Designing a minibinder against a Shewanella HypC/HybG/HupF chaperone

The target was a Shewanella protein of the HypC/HybG/HupF family, small chaperones that help hydrogenases mature. Its sequence, possibly one domain of the full protein, was: MCLSIPSKVVELHPDEQAVTVDTMGVKRKVSSHLLAEPLALDDYVLIHIGFVMNKIDKADAMESLALYKEIVSKLEQQEREA

The starting design was an 81-residue helical minibinder: SDSDDIVERFIRVLENFSDVPEEKIEELRRKLRRGDRREALRAIIEILEQQKEENDDPEIRSIIDALIRKFENMLREAENQ

Co-folded model of the target and the binder:
């Protein structure tokens, strides 16, 4: 599996077999139909082509996202100062 | 310090959230233990360029570009010491 970015479950749509996820501030509704286990709010998942692939460890997901957010924030700051 | 922390944190990300072979992860860690920081940064940038070629998701590609730019800036700072 190539490099991936964790997505946080922020809304459940059980009557549609879907969830809304937040990926670095971008929200999108994705199908959970392929996942055999239940999802809950604040679960972290990997997404592929509009589908939830699997749940991931929350601590690992949060560490990864914190790094990505820190790097993006610093680059945006540097660009504004140019 | 902060720069070393970012490199170590990213190596853990590669370990947990990529298909980079464990042997390559261990090689990066060995370079850091030896103080071969510039070599470690060059290797990380090469890995990210390959990961970008393999990823079609625009959001992931945008994050990879940000990571490459960050590590390129760090490499320039290390070379100017």
């Amino acid at each position: 599996m190539c490099l991936s970015i964790p997505s946080k479950v922020v809304e459940l749509h059980p009557d549609e077999q879907a969830v809304t996820v937040d990926t670095m501030g971008v929200k999108r509704k994705v199908s959970s139909h392929l996942l055999a286990e239940p999802l809950a709010l604040d679960d972290y998942v990997l997404i592929h082509i509009g589908f939830v692939m699997n749940k991931i460890d929350k601590a690992d997901a949060m560490e990864s996202l914190a790094l990505y957010k820190e790097i993006v924030s610093k680059l945006e700051q540097q660009e504004r100062e140019a | 310090s902060d720069s070393d922390d970012i490199v170590e944190r990213f190596i853990r990300v590669l370990e947990n959230f990529s298909d980079v072979p464990e042997e390559k992860i261990e090689e990066l860690r060995r370079k850091l233990r030896r103080g071969d920081r510039r070599e470690a940064l060059r290797a990380i940038i090469e890995i990210l360029e390959q990961q970008k070629e393999e990823n079609d998701d625009p959001e992931i590609r945008s994050i990879i570009d940000a990571l490459i730019r960050k590590f390129e800036n760090m490499l320039r700072e290390a070379e100017n010491q």

The site on the target comprised the N-terminal loop from M1 to P6, a patch around T23, M24, V26 and R28, nearby L46 and I56, and a helical stretch from D60 to E79. Binder helix 1 lay along the acidic and nonpolar side chains of that stretch, helix 3 and the loop after helix 1 met the N-terminus, and helix 4 reached from target I5 to L75.

All structures and binding outcomes described here came from computation, and none from experiment. Substitutions refer to the binder, and each candidate was compared with the parent sequence, the best design up to that point.

The first candidate, R9A/I63L/K70R, underperformed the starting design in silico. Binder R9 had rested on target L67 and formed a salt bridge with target E70, whereas alanine lost the bridge and hardly reached L67. Leucine at 63 kept target I5 but let go of M24 and Y68, and the side chain at 70 moved from target I71 to L75. Either the lost charge pair or the thinner packing could have been responsible.

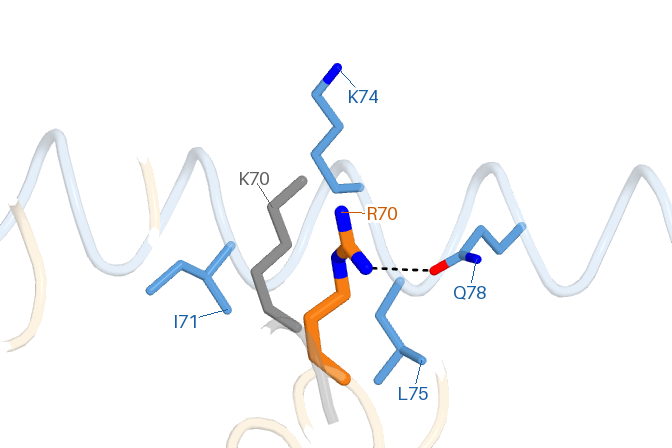
K70R beside target I71, K74, L75 and Q78, with the old side chain gray, the new one orange and target residues blue, as in all close-ups. Dashes in these pictures mark polar contacts in a single prediction; some don't hold up in repeat predictions, and the text doesn't count them.

R12E/V13I/I63S was predicted to be strongly deleterious, and no reliable complex emerged. In the parent sequence, R12 paired with target E63, V13 touched target S64 and Y68, and I63 covered target I5, M24 and Y68. Glutamate would face a like charge and serine would leave a nonpolar patch poorly covered, although neither effect was isolated.

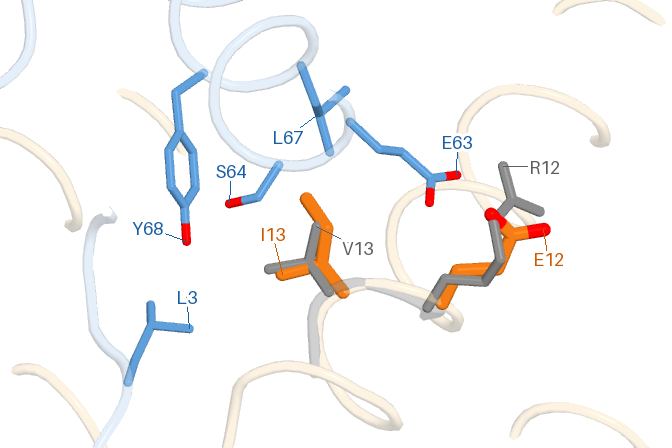
V13I and R12E, laid onto the earlier pose, with target E63, S64, L67 and Y68.

With V13M/I63M/L67M, the binder was less likely to bind, by the model. Methionine at 13 traded target S64 and Y68 for L3 and L67, while those at 63 and 67 kept their other partners but also lost Y68. Staying hydrophobic was not enough, perhaps because the flexible chains fitted less well around that tyrosine.

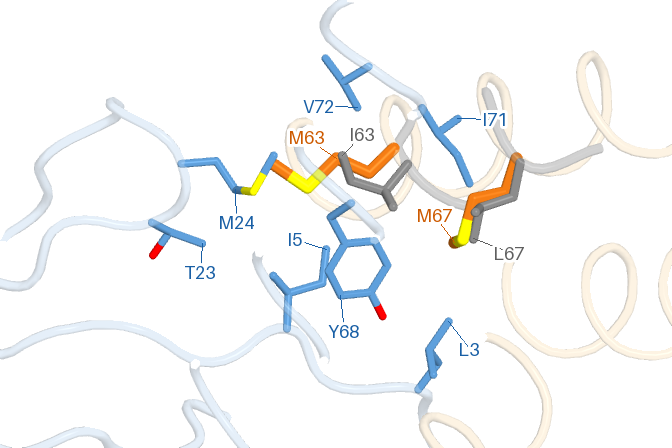
I63M and L67M near target I5, M24, Y68 and I71.

I60V outperformed the parent sequence in silico and was carried forward. The smaller valine sat against target I5, just as isoleucine had. Nearby, binder Q51 replaced E54 against target C2, and binder N55 gained a hydrogen bond to the backbone of target L3. Removing a methyl group may have let the target's N-terminus settle better, but the contact at 60 itself did not explain the gain.

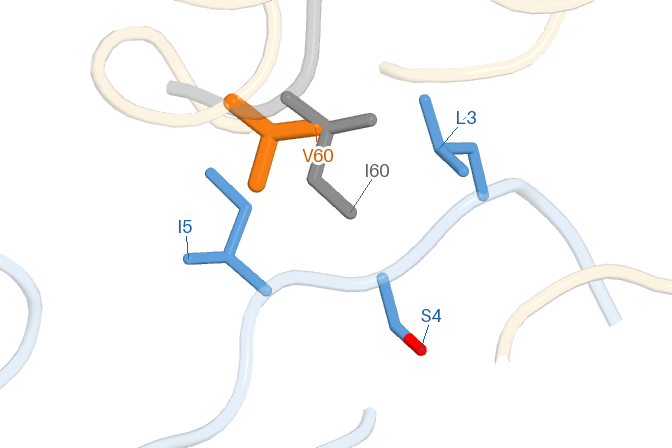
I60V next to target L3, S4 and I5.

The candidate I6N/D19W/E54W was far less likely to bind, by the model, which could not place it with confidence. Binder I6 and E54 had only grazed the target, but D19 had held target M1 through packing and backbone hydrogen bonds. Two bulky tryptophans may have crowded the N-terminus, or asparagine may have unsettled helix 1.

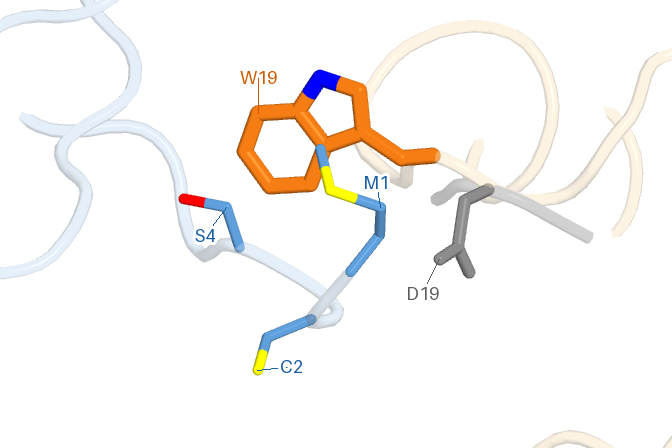
D19W with target M1, C2 and S4.

F10M was predicted to be deleterious. Both side chains lay against target L67, so the loss did not come from a change of partner. A rigid aromatic ring plausibly filled this space better than a flexible methionine.

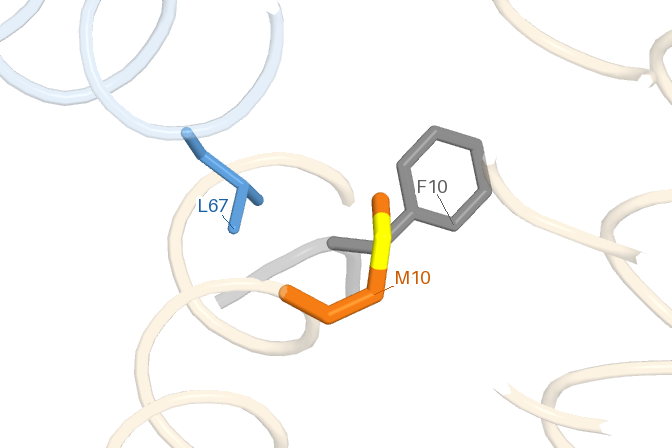
F10M against target L67.

R12Q underperformed by a wide margin in silico. Arginine had formed a salt bridge with target E63, and glutamine found no lasting partner. Binder F17 also lost target A61, and N55 lost its hydrogen bond. Because this substitution stood alone, it was good evidence that the positive charge at 12 mattered, consistent with the earlier candidate containing R12E.

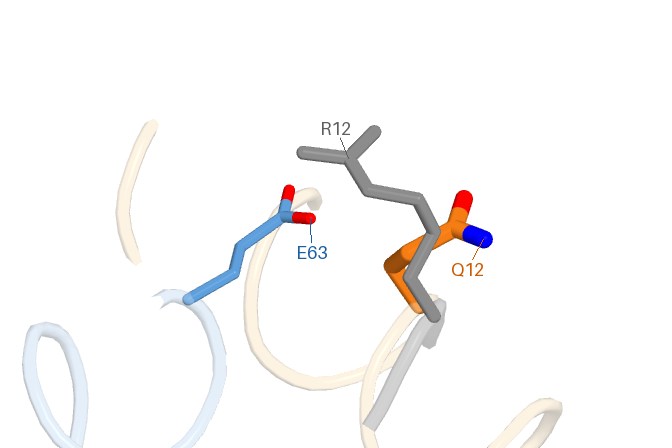
R12Q opposite target E63.

The pair N16R/E59V was predicted to be beneficial and joined I60V in the parent sequence. Asparagine had scarcely reached target D60, whereas arginine packed against it and formed salt bridges with both D60 and E63. Valine at 59 gave up glutamate's salt bridge to target R28 but packed on T23, V26 and R28. More positive charge suited the acidic patch and a branched nonpolar group suited the strand surface, though their separate contributions were unknown.

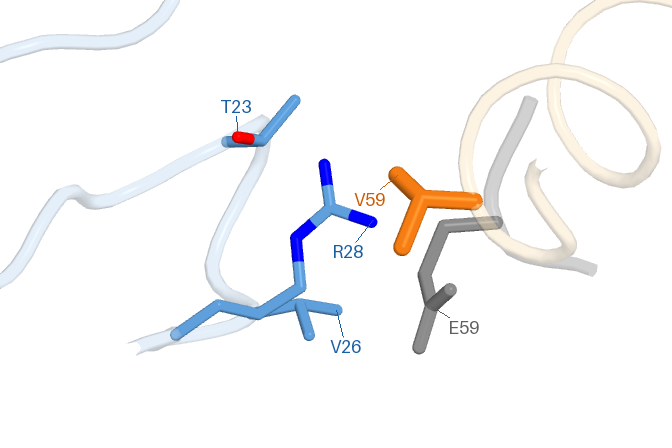
E59V beside target T23, V26 and R28.

R16L/E54V/L67D fell far below the new parent sequence in silico and yielded no trustworthy pose. Leucine could not supply the salt bridges of R16, and aspartate would put a charge where binder L67 had met target Y68 and I71. Both were likelier causes than the change at E54, which had no persistent target contact.

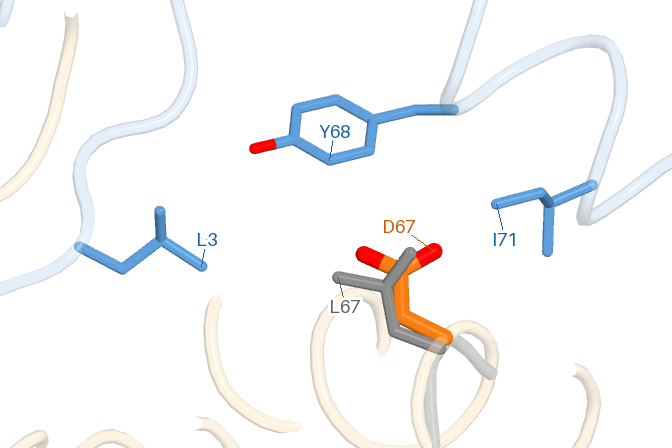
L67D, laid onto the earlier pose, near target L3, Y68 and I71.

Q51V was predicted to be neutral, so the parent sequence stayed. Glutamine had packed on target C2 and L3 and hydrogen-bonded to the L3 backbone. Valine lost that bond, as did binder N55, but it added packing on target M1, and binder D19 gained a backbone hydrogen bond with C2. The gains and losses may have cancelled.

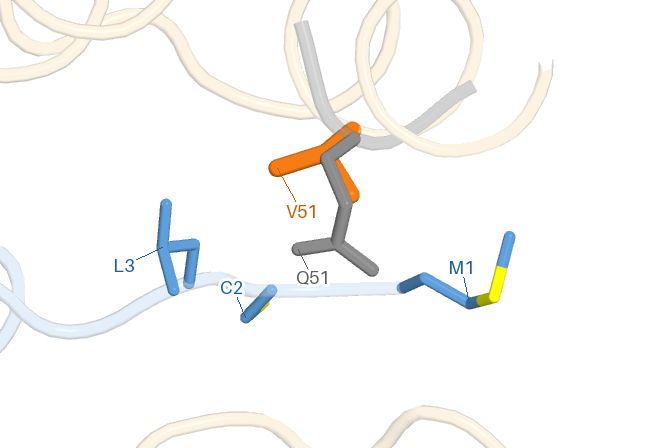
Q51V with target M1, C2 and L3.

V13Q/Q51L was about as likely to bind as the parent sequence, by the model. Valine at 13 had by then touched only target S64, while glutamine hydrogen-bonded to it and also reached Y68. Leucine at 51 behaved much like valine there. Other contacts shifted both ways, with binder F10 gaining target Y68 and binder F17 losing target P6, and the pair was not kept.

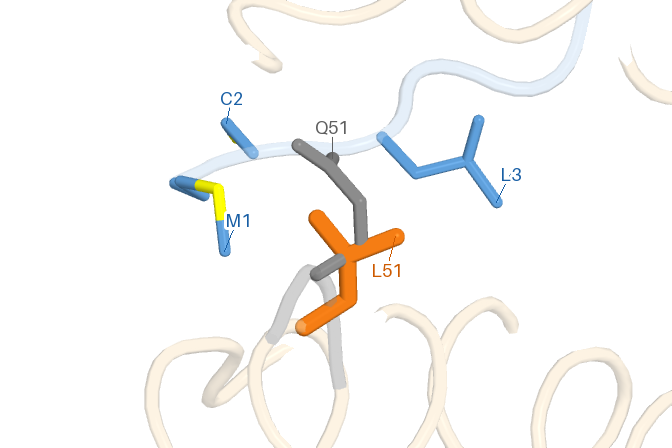
Q51L with target M1, C2 and L3.

Q51Y likewise made no appreciable difference in silico. Tyrosine kept the packing on target C2 and L3, while the hydrogen bonds from positions 51 and 55 to L3 disappeared. Position 51 appeared to tolerate quite different shapes, with no need for its hydrogen bond.

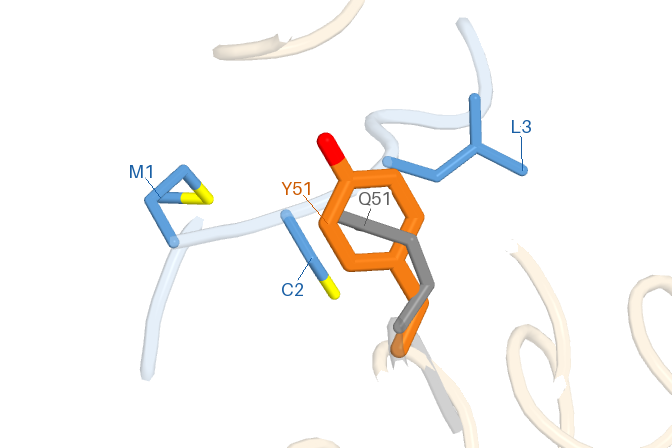
Q51Y with target M1, C2 and L3.

V13Q/Q51A/K70F outperformed the parent sequence in silico, and all three substitutions were retained. Q13 again hydrogen-bonded to target S64 and packed on Y68, while A51 only brushed M1 and L3. Lysine at 70 had lain on target I71 and L75, and phenylalanine lay on I71 and K74, removing a positive charge from the vicinity of that target lysine. Binder I6 also gained K74, although binder I63 lost Y68. Since V13Q had been part of a neutral candidate, F70 was an attractive explanation, but A51 or the combination could also have accounted for the gain.

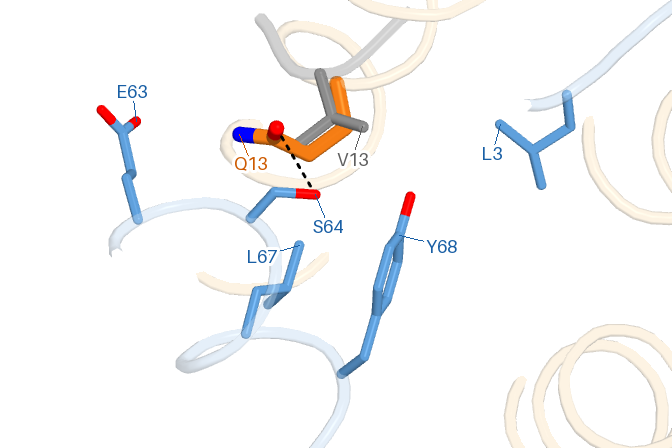
V13Q among target L3, E63, S64, L67 and Y68.

The model judged L14Q/L67Y much less likely to bind. Position 14 was marginal to target L3 before and after, and tyrosine at 67 kept leucine's partners, target Y68 and I71. However, binder F10 lost target L67 and Y68, and binder Q13 lost Y68. The larger ring may have displaced these neighbors, or glutamine at 14 may have weakened the binder's own packing.

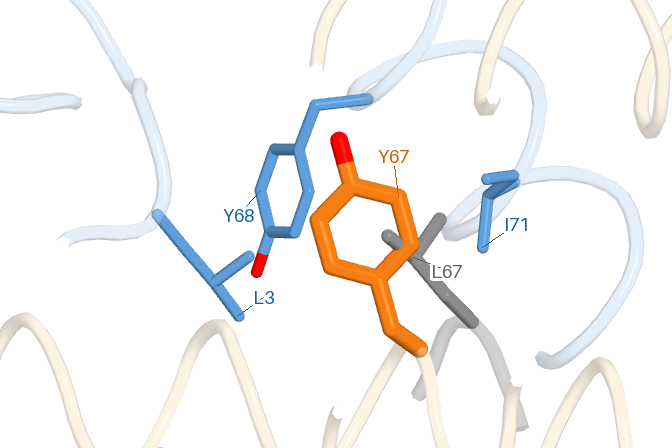
L67Y near target L3, Y68 and I71.

For D56E/R69N the prediction was neutral, and neither substitution was adopted. Position 56 went from no stable contact to a glancing one with target I49. Asparagine at 69 kept arginine's packing on target L75 but lost its salt bridge with E79, suggesting that this peripheral charge pair mattered less than the one at 12.

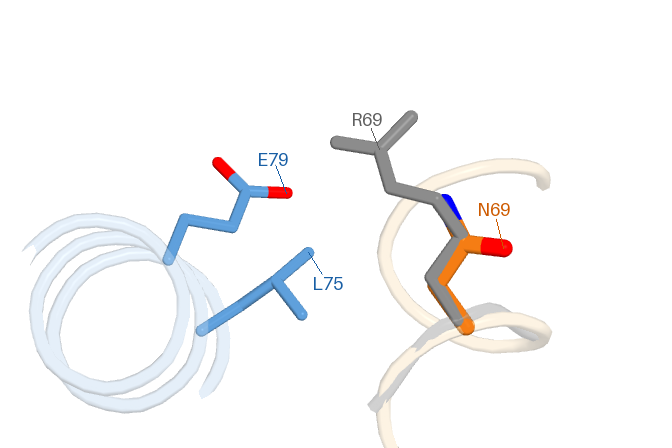
R69N beside target L75 and E79.

V20A/Q50E/V59I performed on a par with the parent sequence in silico and was not kept. Alanine at 20 still touched target M1, position 50 remained barely in reach of it, and isoleucine at 59 covered target T23, V26 and R28 as valine had. The unchanged partners fitted the unchanged outcome.

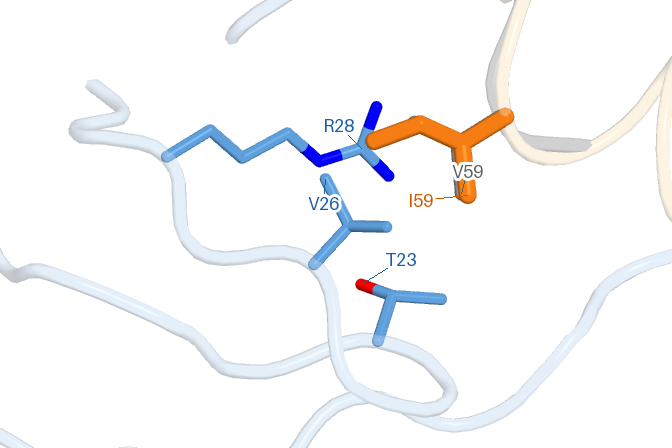
V59I beside target T23, V26 and R28.

The best design overall carried V13Q/N16R/Q51A/E59V/I60V/K70F. It had a confidently modelled interface and was predicted to bind far better than the start. Its sequence was: SDSDDIVERFIRQLERFSDVPEEKIEELRRKLRRGDRREALRAIIEILEQAKEENDDPVVRSIIDALIRFFENMLREAENQ

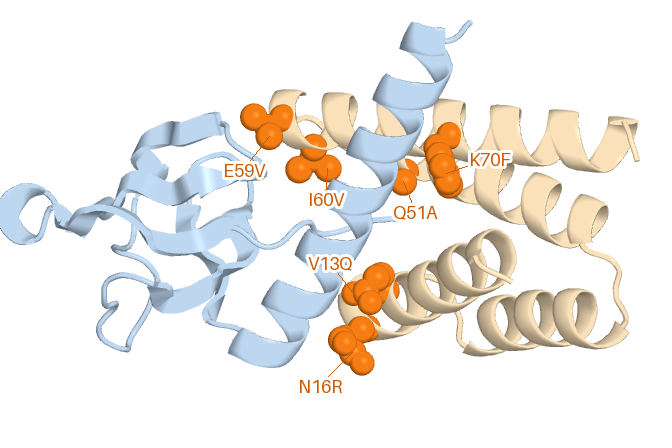
The final complex, with the target pale blue, the binder pale orange and side chains that differ from the start as orange spheres.

Taken together, the predictions favored positive charge on helix 1 facing the target's acidic helix. The best evidence was for binder R12 against target E63, supported by R16 against D60 and E63 and by R9 against E70. Beside these, they favored phenylalanine over methionine at 10 against target L67, and accommodated glutamine at 13 against S64 and Y68. Binder F17 and D19 held the target's N-terminal loop through backbone hydrogen bonds, although F17 was never varied and D19 never alone.

On helix 4, the predictions favored nonpolar side chains of the right size: valine at 60, valine or isoleucine at 59 over target T23, V26 and R28, isoleucine at 63 on target I5 and M24, leucine at 67 on target Y68 and I71, and phenylalanine at 70 on target I71 and K74. Apart from position 60, these preferences rested on combined substitutions. Position 51 was permissive, and the changes tried at 20, 50, 56 and 69 appeared tolerable. The model argued most clearly against removing the charge at 12, and it also disfavored every candidate that replaced binder I63 or L67, as well as the one that included tryptophans beside the target's N-terminus.